The target was an alpha/beta fold hydrolase from Enterobacteriaceae, or possibly one domain of it, and the binder was a nanobody of 122 residues.

Target sequence: MNTIYERGASPFIPGFELRDVVLENGIMLRVAIGGSGAPLVMLHGHPQNHVTWRKVAPELAKYYTVILPDLRGYGDSSKPASDETHRPYSKRVMANDIVMLMNALQIQTFSFIGDG

Starting nanobody: QVQLQESGGGLVQAGGSLRLSCAASGTDIYDLGVGWYRQAPGKERELVASIRLQVLTNYADSVKGRFTISRDNAKNTVYLQMNSLKPEDTAVYYCAVAKYGGGRSEEEYDYWGQGTQVTVSS

In silico complex, binder last:
Amino acid sequence: MNTIYERGASPFIPGFELRDVVLENGIMLRVAIGGSGAPLVMLHGHPQNHVTWRKVAPELAKYYTVILPDLRGYGDSSKPASDETHRPYSKRVMANDIVMLMNALQIQTFSFIGDG
Amino acid sequence: QVQLQESGGGLVQAGGSLRLSCAASGTDIYDLGVGWYRQAPGKERELVASIRLQVLTNYADSVKGRFTISRDNAKNTVYLQMNSLKPEDTAVYYCAVAKYGGGRSEEEYDYWGQGTQVTVSS
Repeated sequence: MNTIYERGASPFIPGFELRDVVLENGIMLRVAIGGSGAPLVMLHGHPQNHVTWRKVAPELAKYYTVILPDLRGYGDSSKPASDETHRPYSKRVMANDIVMLMNALQIQTFSFIGDG
Repeated sequence: QVQLQESGGGLVQAGGSLRLSCAASGTDIYDLGVGWYRQAPGKERELVASIRLQVLTNYADSVKGRFTISRDNAKNTVYLQMNSLKPEDTAVYYCAVAKYGGGRSEEEYDYWGQGTQVTVSS
């Protein structure tokens, strides 16, 4: 079963490759991935996308497998409609996307860096 | 000291299959990027397949759908299952591990095996 789709080399982050990962909840996240070693997930803030990490990610990729998702609603990831409650974009929902991403990548333990 | 030992090469008829193994010692490779490269006589060494973490694979277009890279972390070993082999797959196959580099290009692999010969006859 293939939920991870190749999307070629990153045009913005040297040495990184792009993947589209379809989560169990149907959300698709665009992810840039590079490096080797233990997984390190780096989460951008509003209104950015994963390219915000472009200056630091290649250095960290020398020591970690660096994983840079576009959060839902940003960059090239799925953009579900918001409603008046804003629940589709709550911190809990977006954090659950990251848990599902790690499950799809078969990552049980990881470090992370967040913005905001 | 890190050592990589390839095995499983040999002579096979076109259309056949081989499974290459790369057993590592001196370091755990379970989270490290691992690649299989090949070099045919008179040609530059080229990436065949790579794997990062457990499921993040890449394949050269010429082998996509025919070759599968996988790892067995309990045995500290990476495999290359080669199906539907063609004469143009004839090469020495090398296993490489990216311990300190990103493994994005050949130059970023830190450790290399000695290679195993694969010969596909028509």

The site on the target included a loop running from Gly35 to Ala38, nonpolar side chains such as Ile33, Pro39, Leu105 and Ile107, and the charged strand residues Glu6, Glu17 and Arg19. The nanobody met it with its three binding loops, CDR1, CDR2 and CDR3, and with its framework residue Lys64. Numbering is sequential along each chain and follows no antibody scheme.

All structures and effects described here were computed, so they are plausible predictions that no measurement has verified. Each step changed the parent sequence, meaning the best nanobody up to that point, and was judged against it.

## Step 1: Leu53 and Leu56

Changing Leu53 to Phe and Leu56 to Val produced far looser predicted binding than the starting sequence had. In CDR2, Leu53 had rested against target Pro39, Thr65 and Ile107, and Leu56 against target Ile33 and Leu105. The variant could not be placed reliably on the target. Both new side chains were still hydrophobic, which suggested that shape mattered too, although the harm could not be assigned to either change alone.

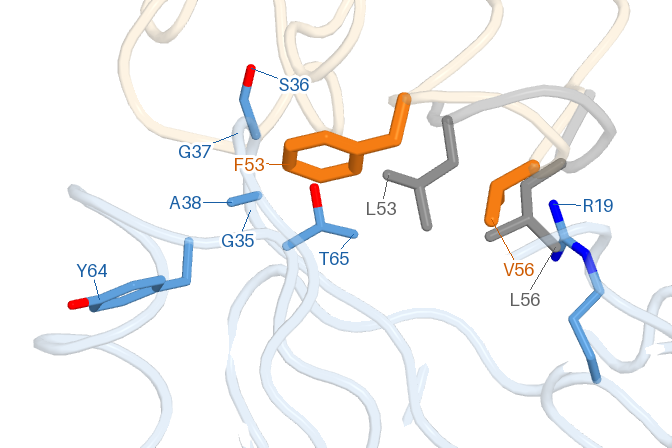
Leu53 to Phe and Leu56 to Val, laid onto the earlier pose, with old side chains gray, new ones orange and target residues, including Arg19, Ser36 and Thr65, blue. Dashes in these pictures mark polar contacts in a single prediction; some don't hold up in repeat predictions, and the text doesn't count them.

## Step 2: Asn58 and Gly101

With Asn58 changed to Asp and Gly101 to Ser, predicted binding was impaired. Asn58 in CDR2 had formed hydrogen bonds with target Glu17 and Arg19, while Gly101 in CDR3 had only grazed target Ser36, Ala61 and Lys62. No dependable complex emerged. An aspartate may have been repelled by Glu17, but its effect was not separated from that of the serine.

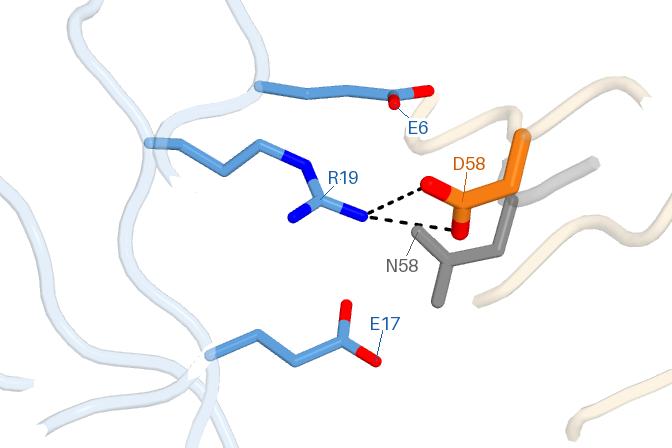
Asn58 to Asp, with target Glu6, Glu17 and Arg19.

## Step 3: Asp31

When Asp31 was changed to Asn, what we saw was tighter predicted binding. Either side chain at this CDR1 position lay against target Gly37 and Ala38, and the hydrogen bond between the binder's backbone and that of Gly37 persisted. Elsewhere, binder Gln54 gained a contact with target Gln106.

Asparagine is close to aspartate in shape but neutral, so it may have been easier to bury against an uncharged loop. Asn31 was carried forward.

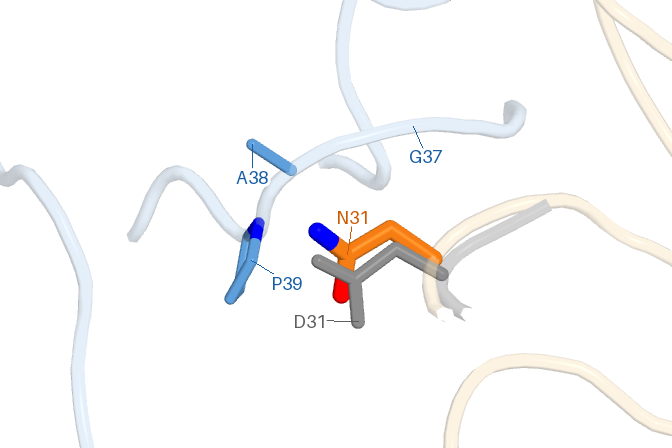
Asp31 to Asn, with target Gly37, Ala38 and Pro39.

## Step 4: Ser105

The Ser105 to Arg mutant looked like a wash in the prediction. Neither residue at this CDR3 position kept a lasting contact with the target, so the new charge had no evident partner. Binder Gln54 lost its contact with target Gln106 at no apparent cost, and the parent sequence kept Ser105.

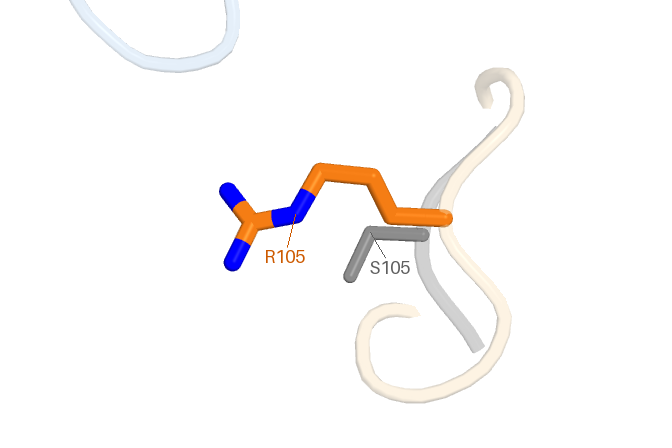
Ser105 to Arg, with no target residue near enough to draw.

## Step 5: Leu32

Compared with the parent sequence, Leu32 to Lys gave far looser modelled binding. This CDR1 leucine had only brushed target Ser36 and Gly37, and the lysine brushed Ser36 alone. The larger effects lay elsewhere: binder Gly33 lost its backbone hydrogen bond to target Ser36, while binder Gln54 and Leu56 parted from target Gln106 and Leu105, respectively. Binder Arg52 also came close to the like charge of target Arg19.

The leucine probably helped hold its loop in shape, a job that a residue can do with little direct contact.

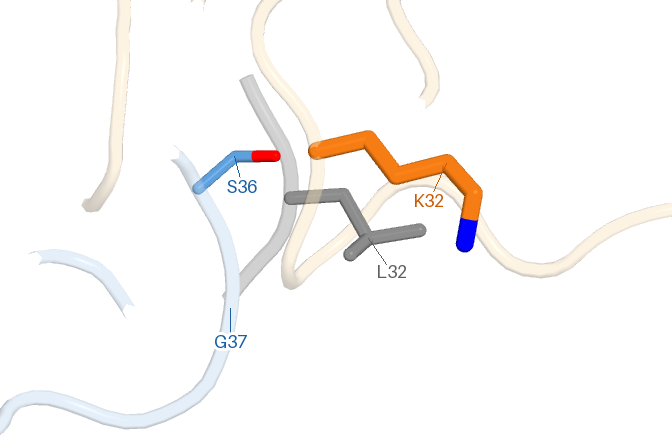
Leu32 to Lys, with target Ser36 and Gly37.

## Step 6: Gly33

Under the change of Gly33 to Ala, computed binding improved. This CDR1 residue kept its backbone hydrogen bond to target Ser36 and now also nestled against that serine. Binder Arg104 gained contact with target Ala61, although binder Val55 left target Ile4 and binder Asn58 lost its hydrogen bond to target Arg19.

The added methyl group may have filled a small gap, and because alanine is less flexible than glycine, it may also have steadied the backbone. Ala33 joined Asn31 in the parent sequence.

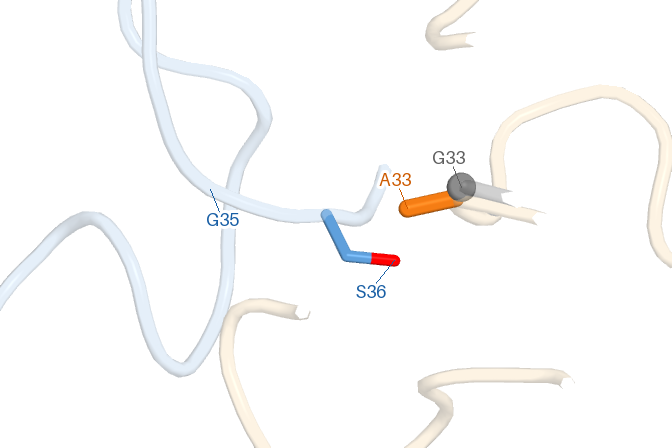
Gly33 to Ala, with target Gly35 and Ser36.

## Step 7: Leu53

On introducing Leu53 to Pro, we saw far looser predicted binding. Where leucine had fitted against target Pro39, Thr65 and Ile107, the variant gave no trustworthy arrangement to examine. Proline has less reach and restricts the backbone, and either property could have disturbed CDR2.

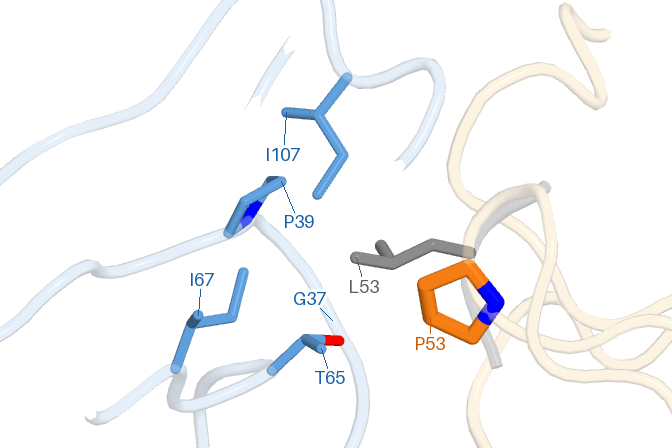
Leu53 to Pro, with target Pro39, Thr65 and Ile107 among the residues drawn.

## Step 8: Tyr100

The Tyr100 to Leu mutant looked, as modelled, no different in binding from the parent sequence. Both side chains in CDR3 merely skimmed target Lys62, so the aromatic ring seemed to add little. Binder Leu53 lost contact with target Pro39 without a clear penalty, and the change was not kept.

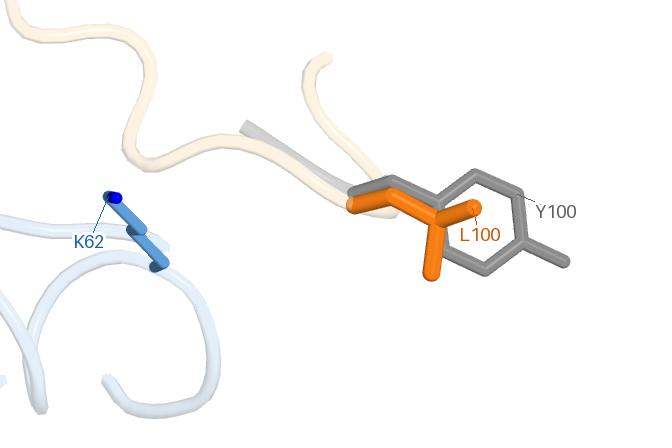
Tyr100 to Leu, with target Lys62.

## Step 9: Arg104

Arg104 to Tyr produced predicted binding equivalent to that of the parent sequence. The CDR3 arginine had lain along target Gly15, Phe16 and Ala61, whereas tyrosine kept only Gly15. The contacts did not explain why the smaller footprint cost nothing. Arg104 stayed.

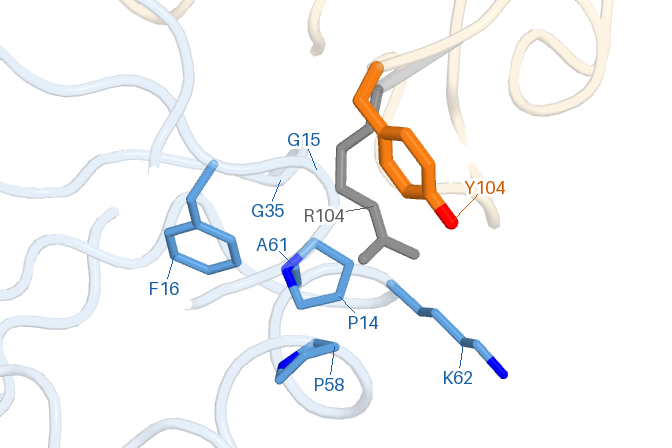
Arg104 to Tyr, with target residues including Gly15, Phe16 and Ala61.

## Step 10: Tyr100 and Gly102

With Tyr100 changed to Asp and Gly102 to Arg, modelled binding was impaired. Tyr100 had lightly met target Lys62, and Gly102 had been at the fringe of target Gly35, Ser36, Ala61 and Lys62. Neither replacement held a steady contact. Binder Arg104 lost target Ala61, while binder Val55 regained target Ile4. The new charges or the loss of a flexible glycine may have shifted CDR3, but this pair could not tell us which.

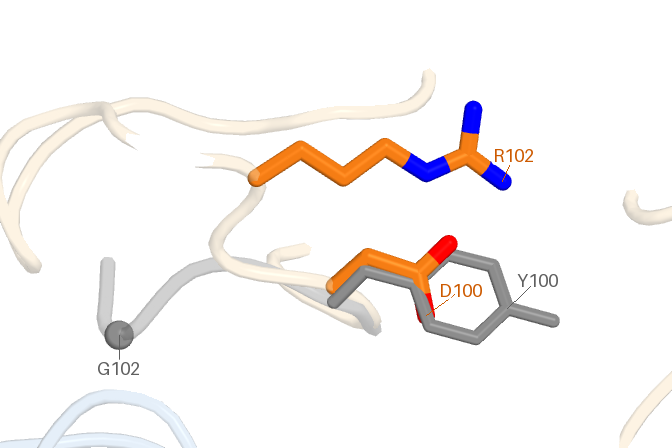
Tyr100 to Asp and Gly102 to Arg, with the old binder laid onto the new pose and no target residue near enough to draw.

## Step 11: Gly101

When Gly101 was changed to Leu, predicted binding held steady. Glycine had made glancing contact with target Ser36 and Lys62, and leucine did so only with Lys62. CDR3 apparently had room for the larger side chain but offered it little to bury against. The parent sequence was unchanged.

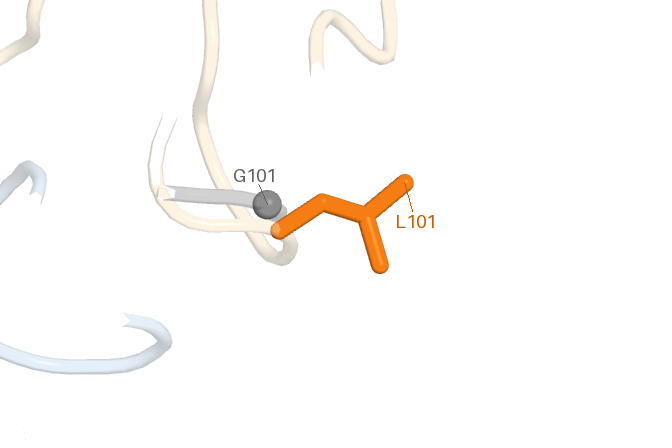
Gly101 to Leu, with no target residue within drawing range.

## Step 12: Leu56

The Leu56 to Asp mutant looked like a setback in the prediction. Leucine's nonpolar contacts with target Ile33 and Leu105 gave way to a salt bridge with target Arg19. Around it, binder Arg52 and Leu53 reached target Ile33, and Leu53 gained target Leu105 but lost Pro39. The backbone hydrogen bond from binder Thr57 to Arg19 disappeared, as did the contact of binder Arg104 with target Ala61.

A charged group must shed water to enter an interface, and the salt bridge apparently did not repay that cost and the lost contacts.

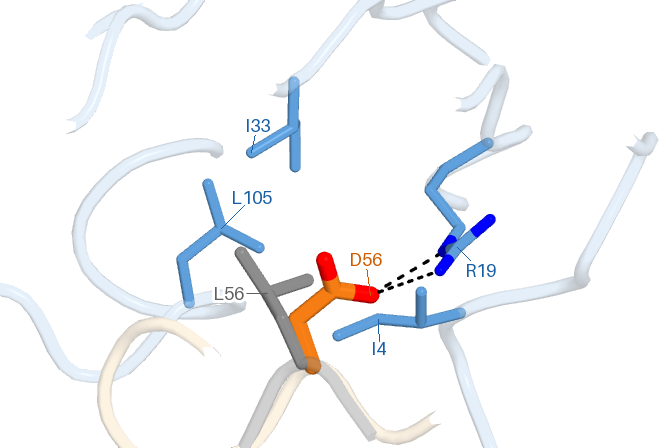
Leu56 to Asp, with target Ile4, Arg19, Ile33 and Leu105.

## Step 13: Val55 and Gly102

Relative to the parent sequence, Val55 to Tyr with Gly102 to Gln produced far looser computed binding. Val55 in CDR2 had sat against target Leu105 and Gln106, while Gly102 had made only faint contacts. The variant's position on the target was uncertain. Tyrosine may have been too bulky, but Gly102 had also been replaced in the unfavorable pair of step 10, so either change could have contributed.

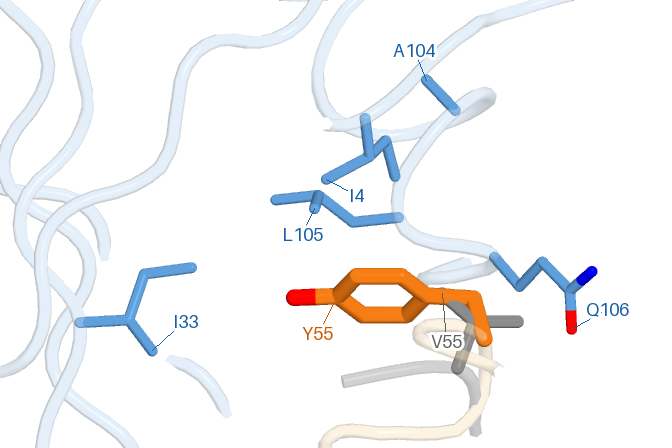
Val55 to Tyr, with target residues including Ile4, Leu105 and Gln106.

## Step 14: Leu53

Predicted binding under Leu53 to His was greatly impaired. No convincing complex was found to show what became of the contacts with target Pro39, Thr65 and Ile107. A flat, polar ring was presumably a poor substitute for leucine on this largely nonpolar patch.

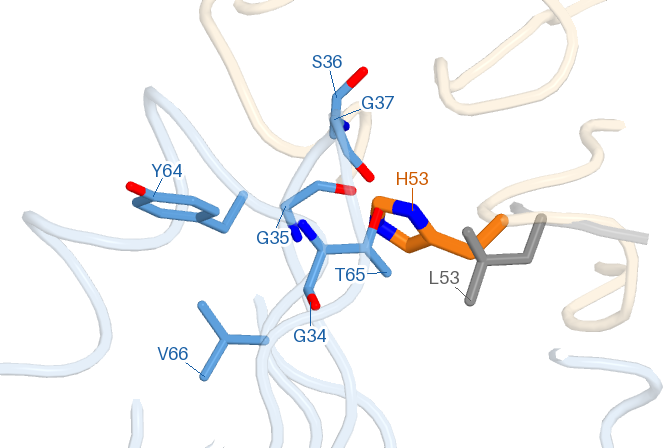
Leu53 to His, laid onto the earlier pose, with target residues including Gly35, Ser36 and Thr65.

## Step 15: Leu53

When Leu53 was changed to Arg, we saw far looser modelled binding. Again the nanobody could not be positioned with confidence. Arginine would have brought a long, charged side chain to target Pro39, Thr65 and Ile107, none of which could balance the charge.

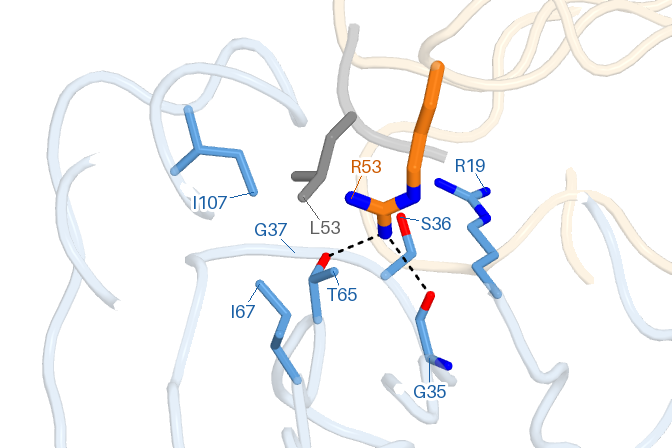
Leu53 to Arg, with target residues including Arg19, Thr65 and Ile107.

## Step 16: Leu53

Frankly, the Leu53 to Trp mutant looked like a large predicted loss. Yet tryptophan kept the contacts with target Pro39, Thr65 and Ile107 and added a hydrogen bond to Thr65. Binder Val55 reached target Ile4, and binder Gly101 formed a backbone hydrogen bond with target Ser36, while binder Asn31 and Arg104 lost target Ala38 and Ala61, respectively.

These contacts did not account for so large a drop. Taken with the other variants at position 53, the result suggested that the patch suited leucine's size and shape as well as its nonpolar character.

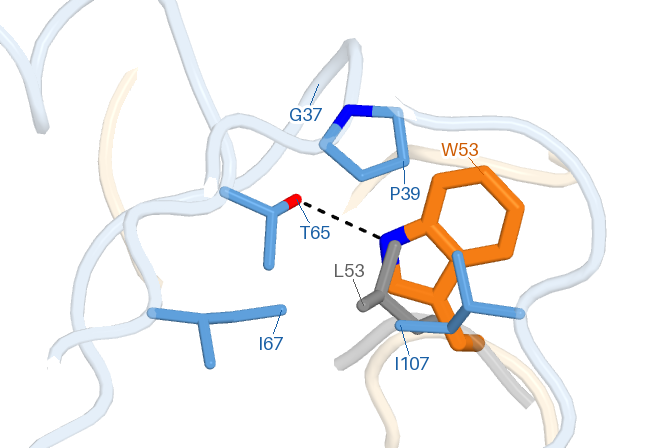
Leu53 to Trp, with target Gly37, Pro39, Thr65, Ile67 and Ile107.

## Step 17: Tyr30 and Asn58

Tyr30 to Lys together with Asn58 to Ser produced tighter predicted binding than the parent sequence had. Position 30 in CDR1 had no persistent target contact before or after. Asn58 had been hydrogen bonded to target Glu17, whereas the smaller serine only grazed target Glu6, Glu17 and Arg19. The contacts left the gain unexplained, and neither change was tested alone. Both were carried forward.

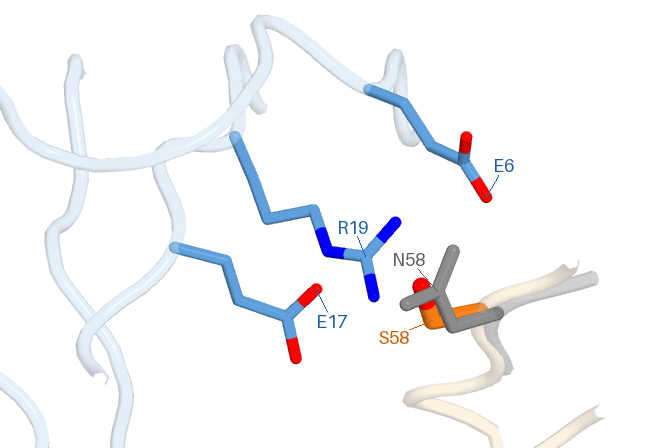
Asn58 to Ser, with target Glu6, Glu17 and Arg19.

## Step 18: Lys99

Computed binding under Lys99 to Leu was preserved. Neither side chain at this CDR3 position engaged the target steadily. Binder Arg52 and Val55 picked up contacts with target Gly35 and Ile4, respectively, without a clear benefit, so the parent sequence retained Lys99.

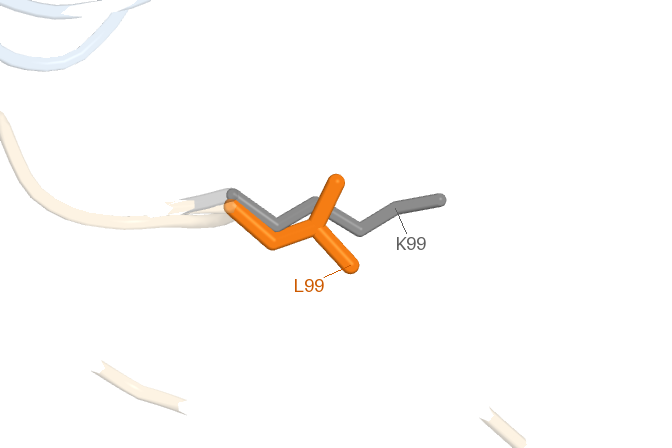
Lys99 to Leu, with no target residue close enough to show.

## Step 19: Lys99 and Ser105

On introducing Lys99 to Leu with Ser105 to Arg, we saw looser predicted binding. Leu99 now lightly touched target Ser36 and Lys62, and position 105 still had no steady partner. Binder Arg104 lost its contacts with target Gly15 and Phe16 and its hydrogen bond to the backbone of target Pro58, although binder Val55 and Leu56 gained target Ile4 and Leu105, respectively.

Each change had been neutral alone, Ser105 to Arg in an earlier parent sequence. Together they may have reshaped CDR3, and the pair was not kept.

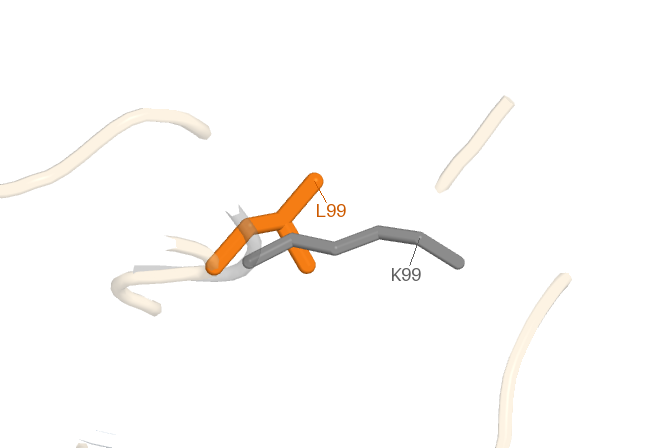
Lys99 to Leu in the paired variant, with no target residue close enough to show.

## What this target wanted from a binder

The best design came from step 17 and carried Tyr30 to Lys, Asp31 to Asn, Gly33 to Ala and Asn58 to Ser. Its predicted binding was far better than that of the starting nanobody, and its interface was modelled with confidence.

Final nanobody: QVQLQESGGGLVQAGGSLRLSCAASGTDIKNLAVGWYRQAPGKERELVASIRLQVLTSYADSVKGRFTISRDNAKNTVYLQMNSLKPEDTAVYYCAVAKYGGGRSEEEYDYWGQGTQVTVSS

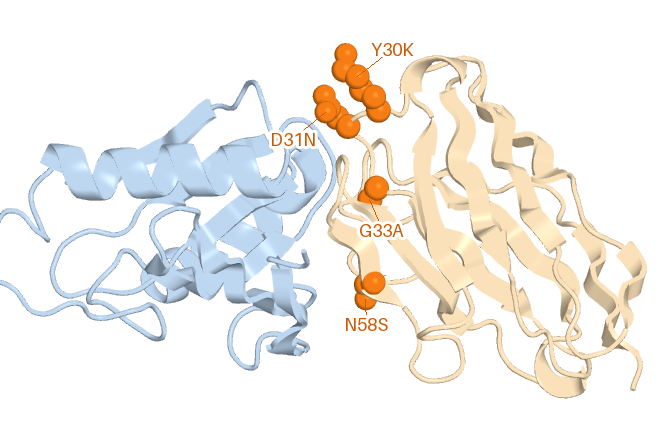
The whole final complex, with the target pale blue, the binder pale orange and the side chains that differ from the start as orange spheres.

The predictions favored a close fit to the target loop from Gly35 to Ala38, held largely through backbone hydrogen bonds. Binder Asn31 bonded to target Gly37, binder Ala33 and Ala98 to target Ser36, and binder Arg52 to target Gly35. A neutral amide was preferred to an acid at position 31, and alanine to glycine at position 33.

They also favored modest aliphatic side chains in CDR2, with Leu53 against target Pro39, Thr65 and Ile107, Val55 against target Leu105 and Gln106, and Leu56 against target Ile33. Around these, the backbone of binder Thr57 bonded to target Arg19, and binder Lys64 formed a salt bridge with target Glu6. Binder Arg104 covered target Gly15, Phe16, Pro58 and Ala61, though tyrosine served about as well. Binder Lys30 and Ser58 were supported only as a pair.

The predictions argued most firmly against replacing binder Leu53, and also against a lysine in place of Leu32 or an aspartate in place of Leu56. Caution about Val55 and Gly102 rested on paired changes alone. In CDR3, the single changes tried brought no predicted gain, and those tolerated separately could not be assumed safe together.